# Refining a minibinder against an IS66 family transposase

The target is an IS66 family transposase from Limosilactobacillus reuteri.

Target sequence: MSIWTAYCLVHIRREFYHITCLLNKEQLKNSKAYRVLQLMRPIFHEEKQLTYSNHKEKLVQRRLHVKPLMDKLYTYLENISFPQGRLKAAINNALKLRKRVYQIFEDGRVPLTNNPVEQAIRPSTLIRKNSLFAKSSA

Starting binder sequence: NKSIEEIMAEMIEIYDRMFREFDKILAILNKMLKKLKEKKKNGNGGAGEDIEKVKEMIKYLMKYIKAADKFEKYNMRKLMERLEAQ

Structure prediction before any mutation:
């Protein structure tokens, strides 16, 4: 039950990322794959920001802060009309894995990422977050 | 001395880093291709050979990425099967 969910999410993101790597700037702006990545980014960001003392508290925090973002992602995926080629394959993979991914909202022990992040607040993490957002506009 | 879960976590991280490096190379090749196509538009006929070489490099890199993805998926499935057998 454990790490497989984290693998599934990383794999889903990677499929959409591969699609965007061959796009020029104009294609990228209009890309559904890029929009998916924009919707996924805050999910990982919010998960890293959570504070909790145990897996039950982690579950509550996930339902409050992560689940709305995950719901927004899957609503967008469901509403993409007539996807083609690699985009269709990536969307179908993400939709197929929905139940596995959503297990993080049923059990706080199920990891979302493979990062063994501690529960404590980290001031140096705040500095890095600002740098990460400023670097990537694509 | 490492648990199956720890091994899986390390593999996810290693493969994620590897794929990011492949994507960086792919981005470089795409920039090169764009520059070569601009040169061809401006009358540099020699750019045509280089365009085809860069296209071939992109093709082979994408083939390696696909194969590496299948290899990762296979190994992660095998490790997951062992974890569930405990």
């Amino acid at each position: 039950m454990s790490i497989w969910t984290a693998y599934c999410l990383v794999h889903i993101r990677r499929e959409f990322y591969h699609i965007t790597c061959l796009l020029n700037k104009e294609q990228l702006k209009n890309s559904k794959a890029y929009r998916v990545l924009q919707l996924m980014r805050p999910i990982f960001h919010e998960e890293k920001q959570l504070t909790y003392s145990n897996h039950k508290e982690k579950l509550v925090q996930r339902r409050l802060h992560v689940k709305p973002l995950m719901d927004k992602l899957y609503t967008y995926l469901e509403n993409i009309s007539f996807p083609q080629g690699r985009l269709k394959a990536a969307i179908n993979n993400a939709l197929k894995l929905r139940k596995r991914v959503y297990q993080i909202f049923e059990d706080g022990r199920v990891p979302l990422t493979n990062n063994p992040v501690e529960q404590a607040i980290r001031p140096s993490t705040l500095i890095r977050k600002n740098s990460l957002f400023a670097k990537s506009s694509a | 001395n490492k648990s199956i879960e720890e091994i899986m976590a390390e593999m996810i991280e290693i493969y994620d880093r590897m794929f990011r490096e492949f994507d960086k190379i792919l981005a470089i090749l795409n920039k090169m291709l764009k520059k070569l196509k601009e040169k061809k538009k401006n009358g540099n006929g020699g750019a045509g050979e280089d365009i085809e070489k860069v296209k071939e490099m992109i093709k082979y890199l994408m083939k390696y990425i696909k194969a590496a993805d299948k290899f990762e998926k296979y190994n992660m499935r095998k490790l997951m099967e062992r974890l569930e057998a405990q």

All structures and effects on binding described here are computed, not measured by experiment.

## Step 1: E5R

Per the model, binding after E5R moves downward relative to the starting design. The replacement turns a negative side chain in the binder's first helix into a long, positive one. Neither version can be placed on the target with confidence, so there are no reliable contacts to explain the difference. The starting design remains the current lead.

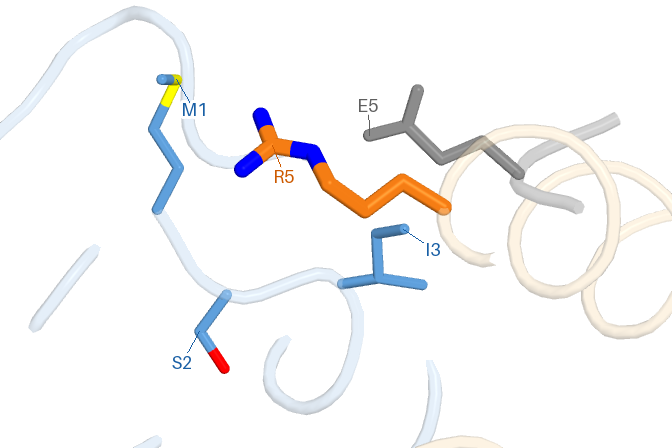
E5R is shown near target Met1, Ser2 and Ile3, with the old side chain in gray, the new one in orange and the target's residues in blue. The close-ups each come from a single predicted structure, whose polar contacts are dashed; only those that persist from model to model count as bonds in the text.

## Step 2: F71E

F71E deserves attention because it is predicted to improve binding. The binder now takes up a defined position on the target, yet its new Glu71, in the second helix, makes no lasting contact there. The benefit may be indirect: exchanging a hydrophobic ring for a carboxylate that prefers water could help determine which face of the binder turns toward the target. F71E is carried forward.

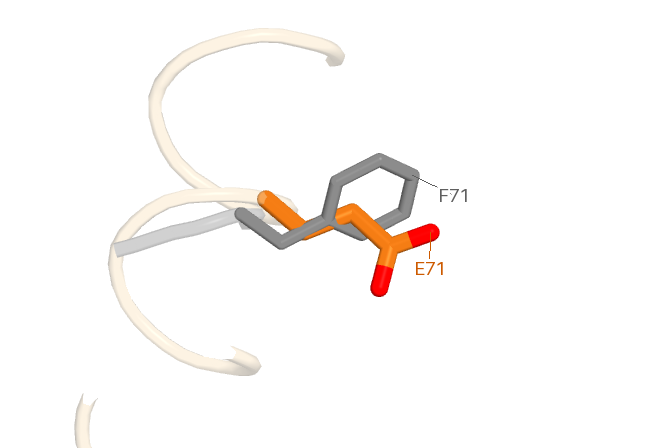
F71E is shown in close-up, with no target residue near enough to be drawn.

## Step 3: E5N

With E5N applied, binding is expected to be enhanced. Binder Glu5 only grazes target Met1 and Ser2, whereas Asn5 forms a hydrogen bond to the backbone of Met1. A short, neutral amide can both donate and accept hydrogen bonds, and it plausibly suits this terminal loop better than the longer, charged glutamate or arginine. The variant becomes the current lead.

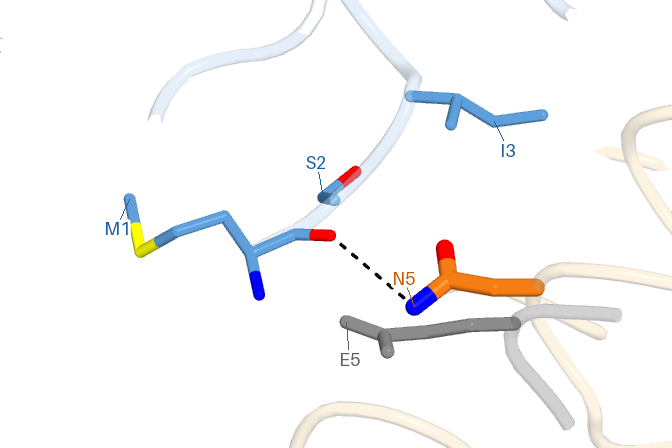
E5N is shown beside target Met1, Ser2 and Ile3.

## Step 4: L83Y

Carrying L83Y, the binder is predicted to bind far worse than the current lead. Leu83, near the end of the binder's second helix, rests against target Ser2. With the larger tyrosine in its place, the model finds no dependable arrangement of the two proteins. This sequence seems unable to accommodate the ring, although the contacts do not reveal why. The lead is unchanged.

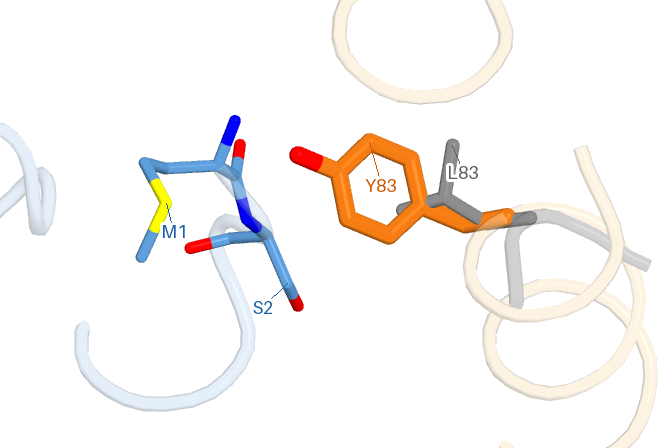
The L83Y variant is laid onto the earlier design's pose, beside target Met1 and Ser2.

## Step 5: K24N and M80K

When the variant with K24N and M80K is assessed, its computed binding is much weaker than that of the current lead. Beforehand, binder Lys24 in the first helix only brushes target Tyr17, while binder Met80 in the second lies against target Ser2 and Trp4. Afterward, the binder has no reliable placement. Putting a charge where methionine covers a tryptophan is a plausible cause, but the two replacements are not tested separately. Both are discarded.

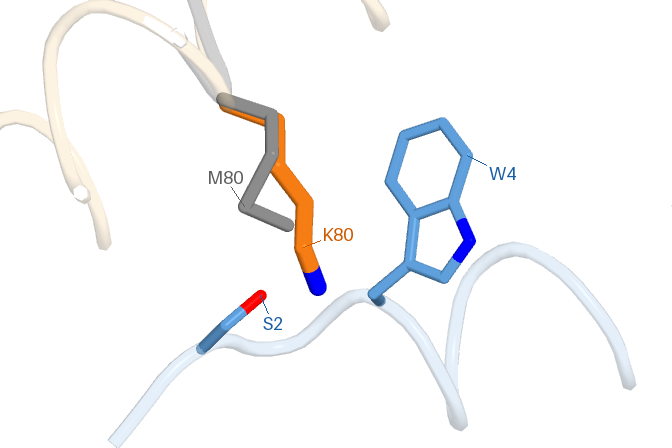
M80K is shown near target Ser2 and Trp4, with the variant laid onto the earlier design's pose.

## Step 6: D23E and E72F

After D23E and E72F, modelled binding moves sharply downward. In the current lead, binder Asp23 sits against target Tyr17, His18 and Cys21 and hydrogen-bonds to His18. From the second helix, binder Glu72 contacts target Tyr7 and forms a salt bridge with Arg14.

The variant no longer docks convincingly. Phenylalanine cannot supply that salt bridge, and the extra methylene of glutamate may misalign the hydrogen bond, so either replacement could be responsible. Neither is kept.

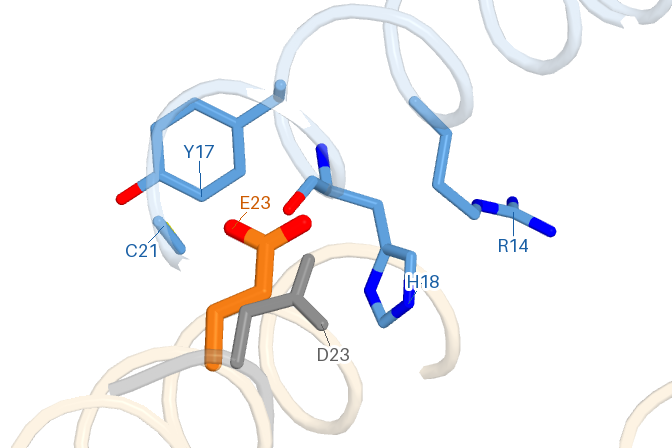
D23E is shown with target Arg14, Tyr17, His18 and Cys21, the variant superimposed on the earlier design's pose.

## Step 7: M62E and L83Y

The pairing of M62E and L83Y merits a look because it improves predicted binding. Met62, in the binder's second helix, hardly reaches target Arg86, but Glu62 forms a salt bridge with it and a hydrogen bond to target His18. Where binder Leu83 simply rests on target Ser2, Tyr83 lies against both Met1 and Ser2 and hydrogen-bonds to their backbone.

L83Y alone fares badly on this same lead in step 4, so M62E makes the difference between the two variants. Its polar contacts may anchor the binder well enough for the tyrosine to settle. Both replacements enter the current lead.

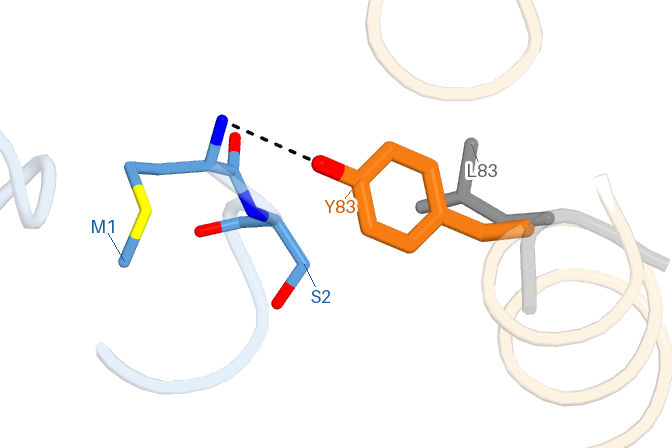
L83Y is shown with target Met1 and Ser2.

## Step 8: K73H

With K73H in place, predicted binding is greatly reduced. Lysine and histidine at this second-helix position both lean on target His11, so the local contact says little. The differences lie elsewhere: binder Asn5 loses its contact with target Ser2 and its hydrogen bond to the Ile3 backbone, and binder Met8 leaves target Trp4. Binder Met80 gains a contact with target Ile3, apparently too little to compensate. Lys73 is retained.

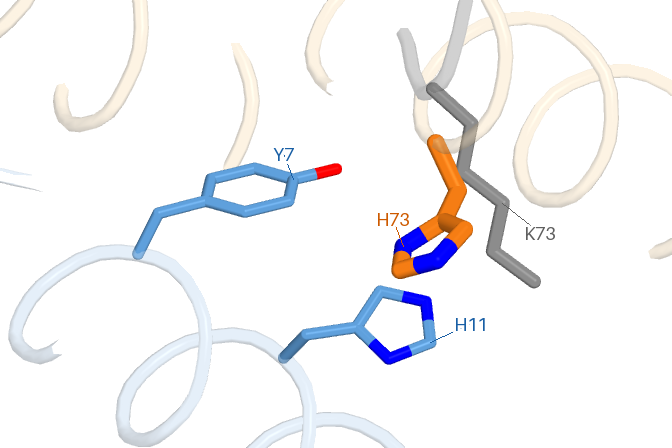
K73H is shown next to target Tyr7 and His11.

## Step 9: E72W

Bearing E72W, the binder is expected to bind far less well than the current lead. Binder Glu72 lies against target Tyr7, hydrogen-bonds to it and pairs with the positive charge of Arg14. Tryptophan adds bulk and removes the negative charge, and no trustworthy complex emerges. This single replacement, in line with the variant containing E72F, suggests that the site needs the carboxylate's polar contacts more than an aromatic surface. Glu72 stays.

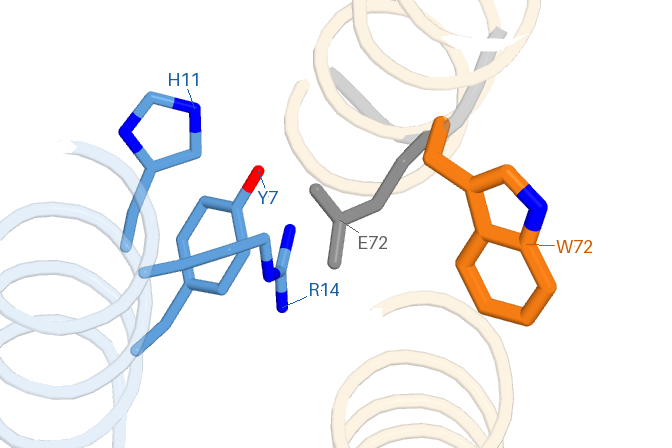
The E72W variant is overlaid on the earlier design's pose, with target Tyr7, His11 and Arg14.

## Step 10: I12E and Y15F

Assessed against the current lead, the variant with I12E and Y15F binds much less strongly in the model. Ile12, in the binder's first helix, nestles among target Ile3, Tyr7, Val10 and Asn114, whereas binder Tyr15 only skims target Arg14. The variant's position on the target is uncertain. The cost of burying a carboxylate in a largely hydrophobic patch is the likelier explanation, though loss of the tyrosine hydroxyl may contribute. Both replacements are dropped.

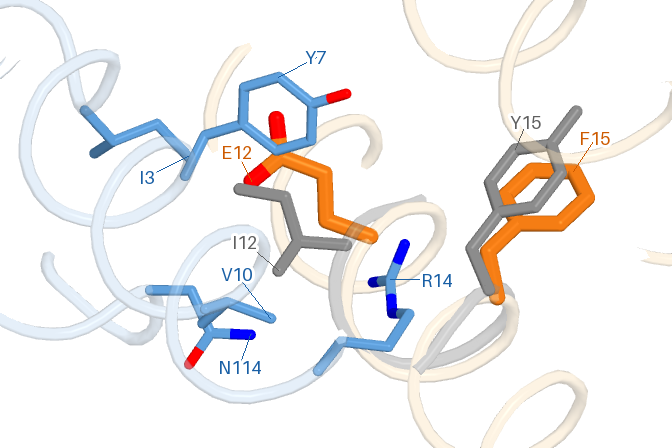
I12E and Y15F are laid onto the earlier design's pose, with target Ile3, Tyr7, Val10, Arg14 and Asn114.

## Step 11: D23F and R82E

According to the model, binding after D23F and R82E moves upward. Binder Phe23 gives up the aspartate's hydrogen bond to target His18, but keeps the contacts with Tyr17, His18 and Cys21 and extends to Arg14. Binder position 82, in the second helix, has no persistent target contact as either arginine or glutamate.

A broad nonpolar ring probably covers this stretch of target helix better than a small acid does, although an indirect effect of the charge reversal cannot be excluded. Both replacements are carried forward.

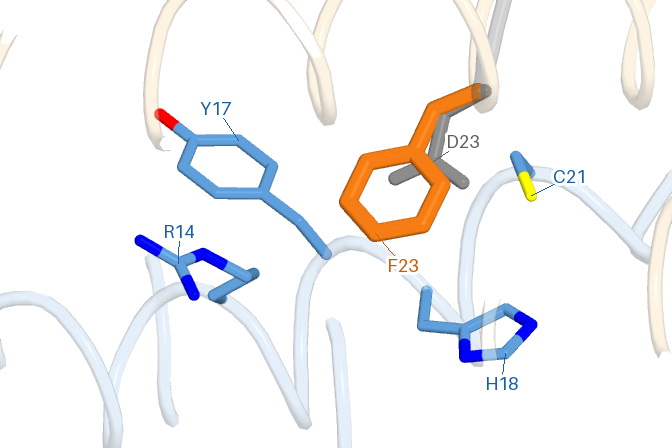
D23F is shown against target Arg14, Tyr17, His18 and Cys21.

## Step 12: F19D

F19D deserves attention because it is predicted to impair binding severely. Phe19, in the binder's first helix, lies against target Arg14. Asp19 keeps that contact and adds a salt bridge to Arg14 and a hydrogen bond to target His18.

However, the whole binder shifts. Its Asp16 gains a salt bridge with target Arg13 and its Met80 meets target Ile3, while its Asn5 loses the contact with target Ser2 and the backbone hydrogen bonds to Met1 and Ile3. The new interactions appear not to repay the loss of the ring and of this hold on the terminal loop. Phe19 is kept.

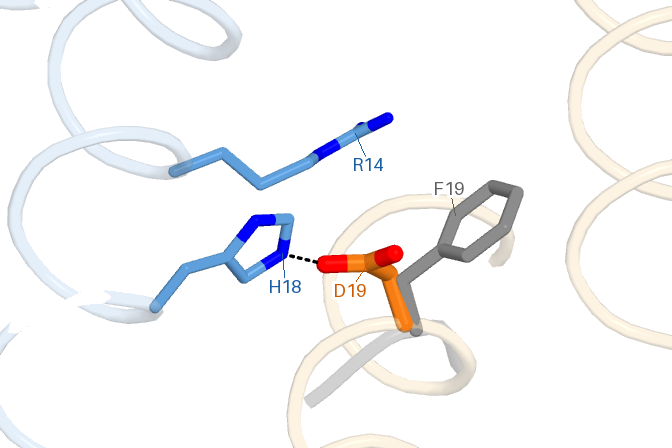
F19D is shown with target Arg14 and His18, the old binder laid onto the new pose.

## Step 13: F23Y and D69N

With F23Y and D69N applied, binding is expected to be greatly reduced. Binder Tyr23 touches the same target residues as Phe23. In the second helix, binder Asp69 hydrogen-bonds to target His11, whereas Asn69 bonds to Arg14 instead, and binder Glu72 loses its hydrogen bond to target Tyr7. Removing a negative charge may upset this polar network, or the added hydroxyl may be poorly accommodated. The pair leaves this unresolved, and the current lead stands.

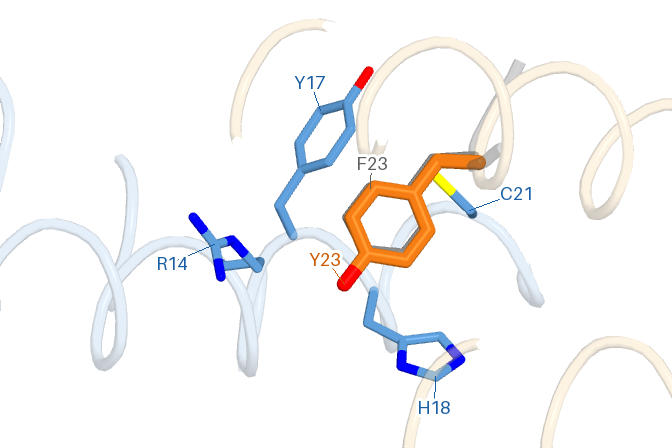
F23Y is shown among target Arg14, Tyr17, His18 and Cys21.

## Step 14: F19L and L26Y

Carrying F19L and L26Y, both in its first helix, the binder is predicted to bind far worse than the current lead. Its Leu19 still meets target Arg14. Binder Tyr26 exchanges the leucine's faint contacts with target His18 and Cys21 for packing against Leu22, and binder Ala27 now reaches target Cys21.

As in step 12, the binder moves and its Asn5 loses its hold on target Met1, Ser2 and Ile3. Both variants lack Phe19, which suggests that this ring helps set the binder's position, though Tyr26 could also drive the shift here. Neither replacement is adopted.

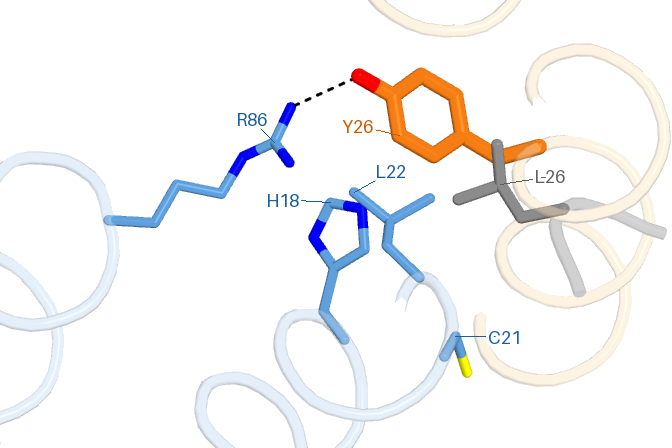
L26Y is shown near target His18, Cys21, Leu22 and Arg86.

## Step 15: I65E

When the I65E variant is assessed, its modelled binding is weaker than that of the current lead. Ile65, in the binder's second helix, makes only glancing contact with target His18, and Glu65 finds no stable partner. Binder Glu62 loses its bonds to target His18 and Arg86, and binder Glu72 its hydrogen bond to target Tyr7. A second carboxylate one helical turn from Glu62 may push that side chain away from its partners. Ile65 remains.

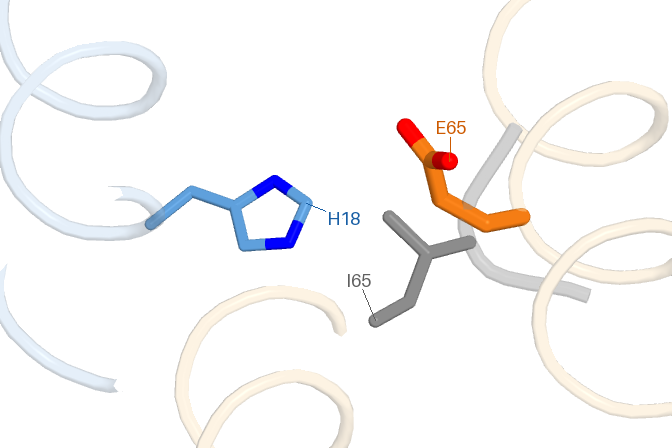
I65E is shown beside target His18.

## Step 16: I12M and M80Q

Per the model, binding after I12M and M80Q moves neither clearly up nor down. Binder Met12 keeps the isoleucine's contacts with target Ile3, Tyr7 and Val10 but not Asn114. Binder Gln80 stays against target Trp4 and trades packing against Ser2 for a hydrogen bond to it.

Elsewhere, binder Arg77 gains contact with target Trp4, binder Asp16 loses its contact with target Val10 and its salt bridge to Arg14, and binder Glu72 loses its hydrogen bond to target Tyr7. Gains and losses seem to cancel, and the current lead is retained.

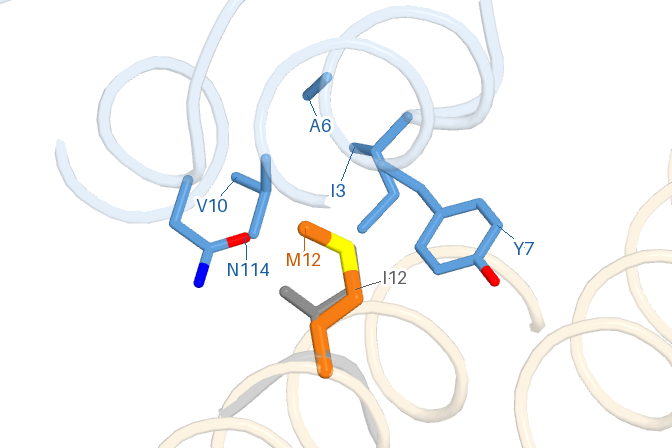
I12M is shown with target Ile3, Ala6, Tyr7, Val10 and Asn114, the old binder laid onto the new pose.

## The final design

The best design is the one from step 11, carrying E5N, D23F, M62E, F71E, R82E and L83Y. Its interface is modelled with confidence, and its predicted binding is far better than that of the starting design.

Final sequence: NKSINEIMAEMIEIYDRMFREFFKILAILNKMLKKLKEKKKNGNGGAGEDIEKVKEMIKYLEKYIKAADKEEKYNMRKLMEEYEAQ

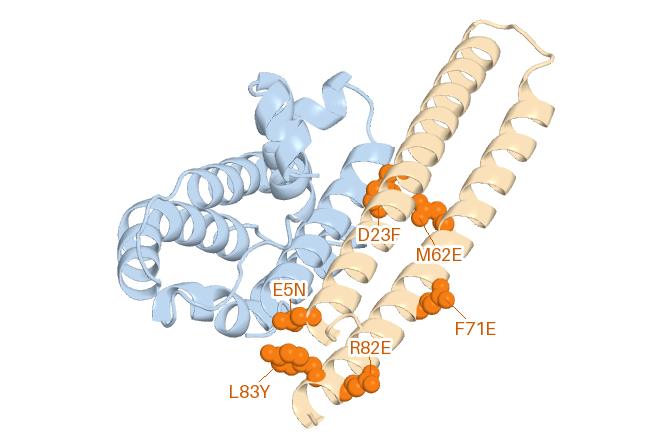
The final complex is shown with the target in pale blue, the binder in pale orange and the side chains that differ from the start as orange spheres.

## What this target wants from a binder

At the target's terminal loop, the predictions favor neutral side chains that hydrogen-bond to the backbone: binder Asn5 and, when accompanied by Glu62, Tyr83. The neighboring patch of target Ile3, Trp4, Tyr7 and Val10 is covered by nonpolar binder residues Met8, Ile12, Met76 and Met80. Methionine at binder position 12 and glutamine at 80 are tolerated together, whereas variants that include a charge at either position fare much worse.

Farther along the target helix, the predictions favor phenylalanine at binder positions 19 and 23, the first against target Arg14 and the second spanning Arg14, Tyr17, His18 and Cys21. They also favor well-placed acids. Binder Glu62 engages target His18 and Arg86, Glu72 engages target Tyr7 and Arg14, and Asp69 engages target His11, where binder Lys73 is preferred to histidine. Away from direct contact, glutamate is preferred to phenylalanine at binder position 71.

The changes to avoid, on these predictions, are an aromatic ring at binder position 72, an acid at 19 or 65, and any replacement that gains local contacts at the expense of the hold on the target's terminal loop.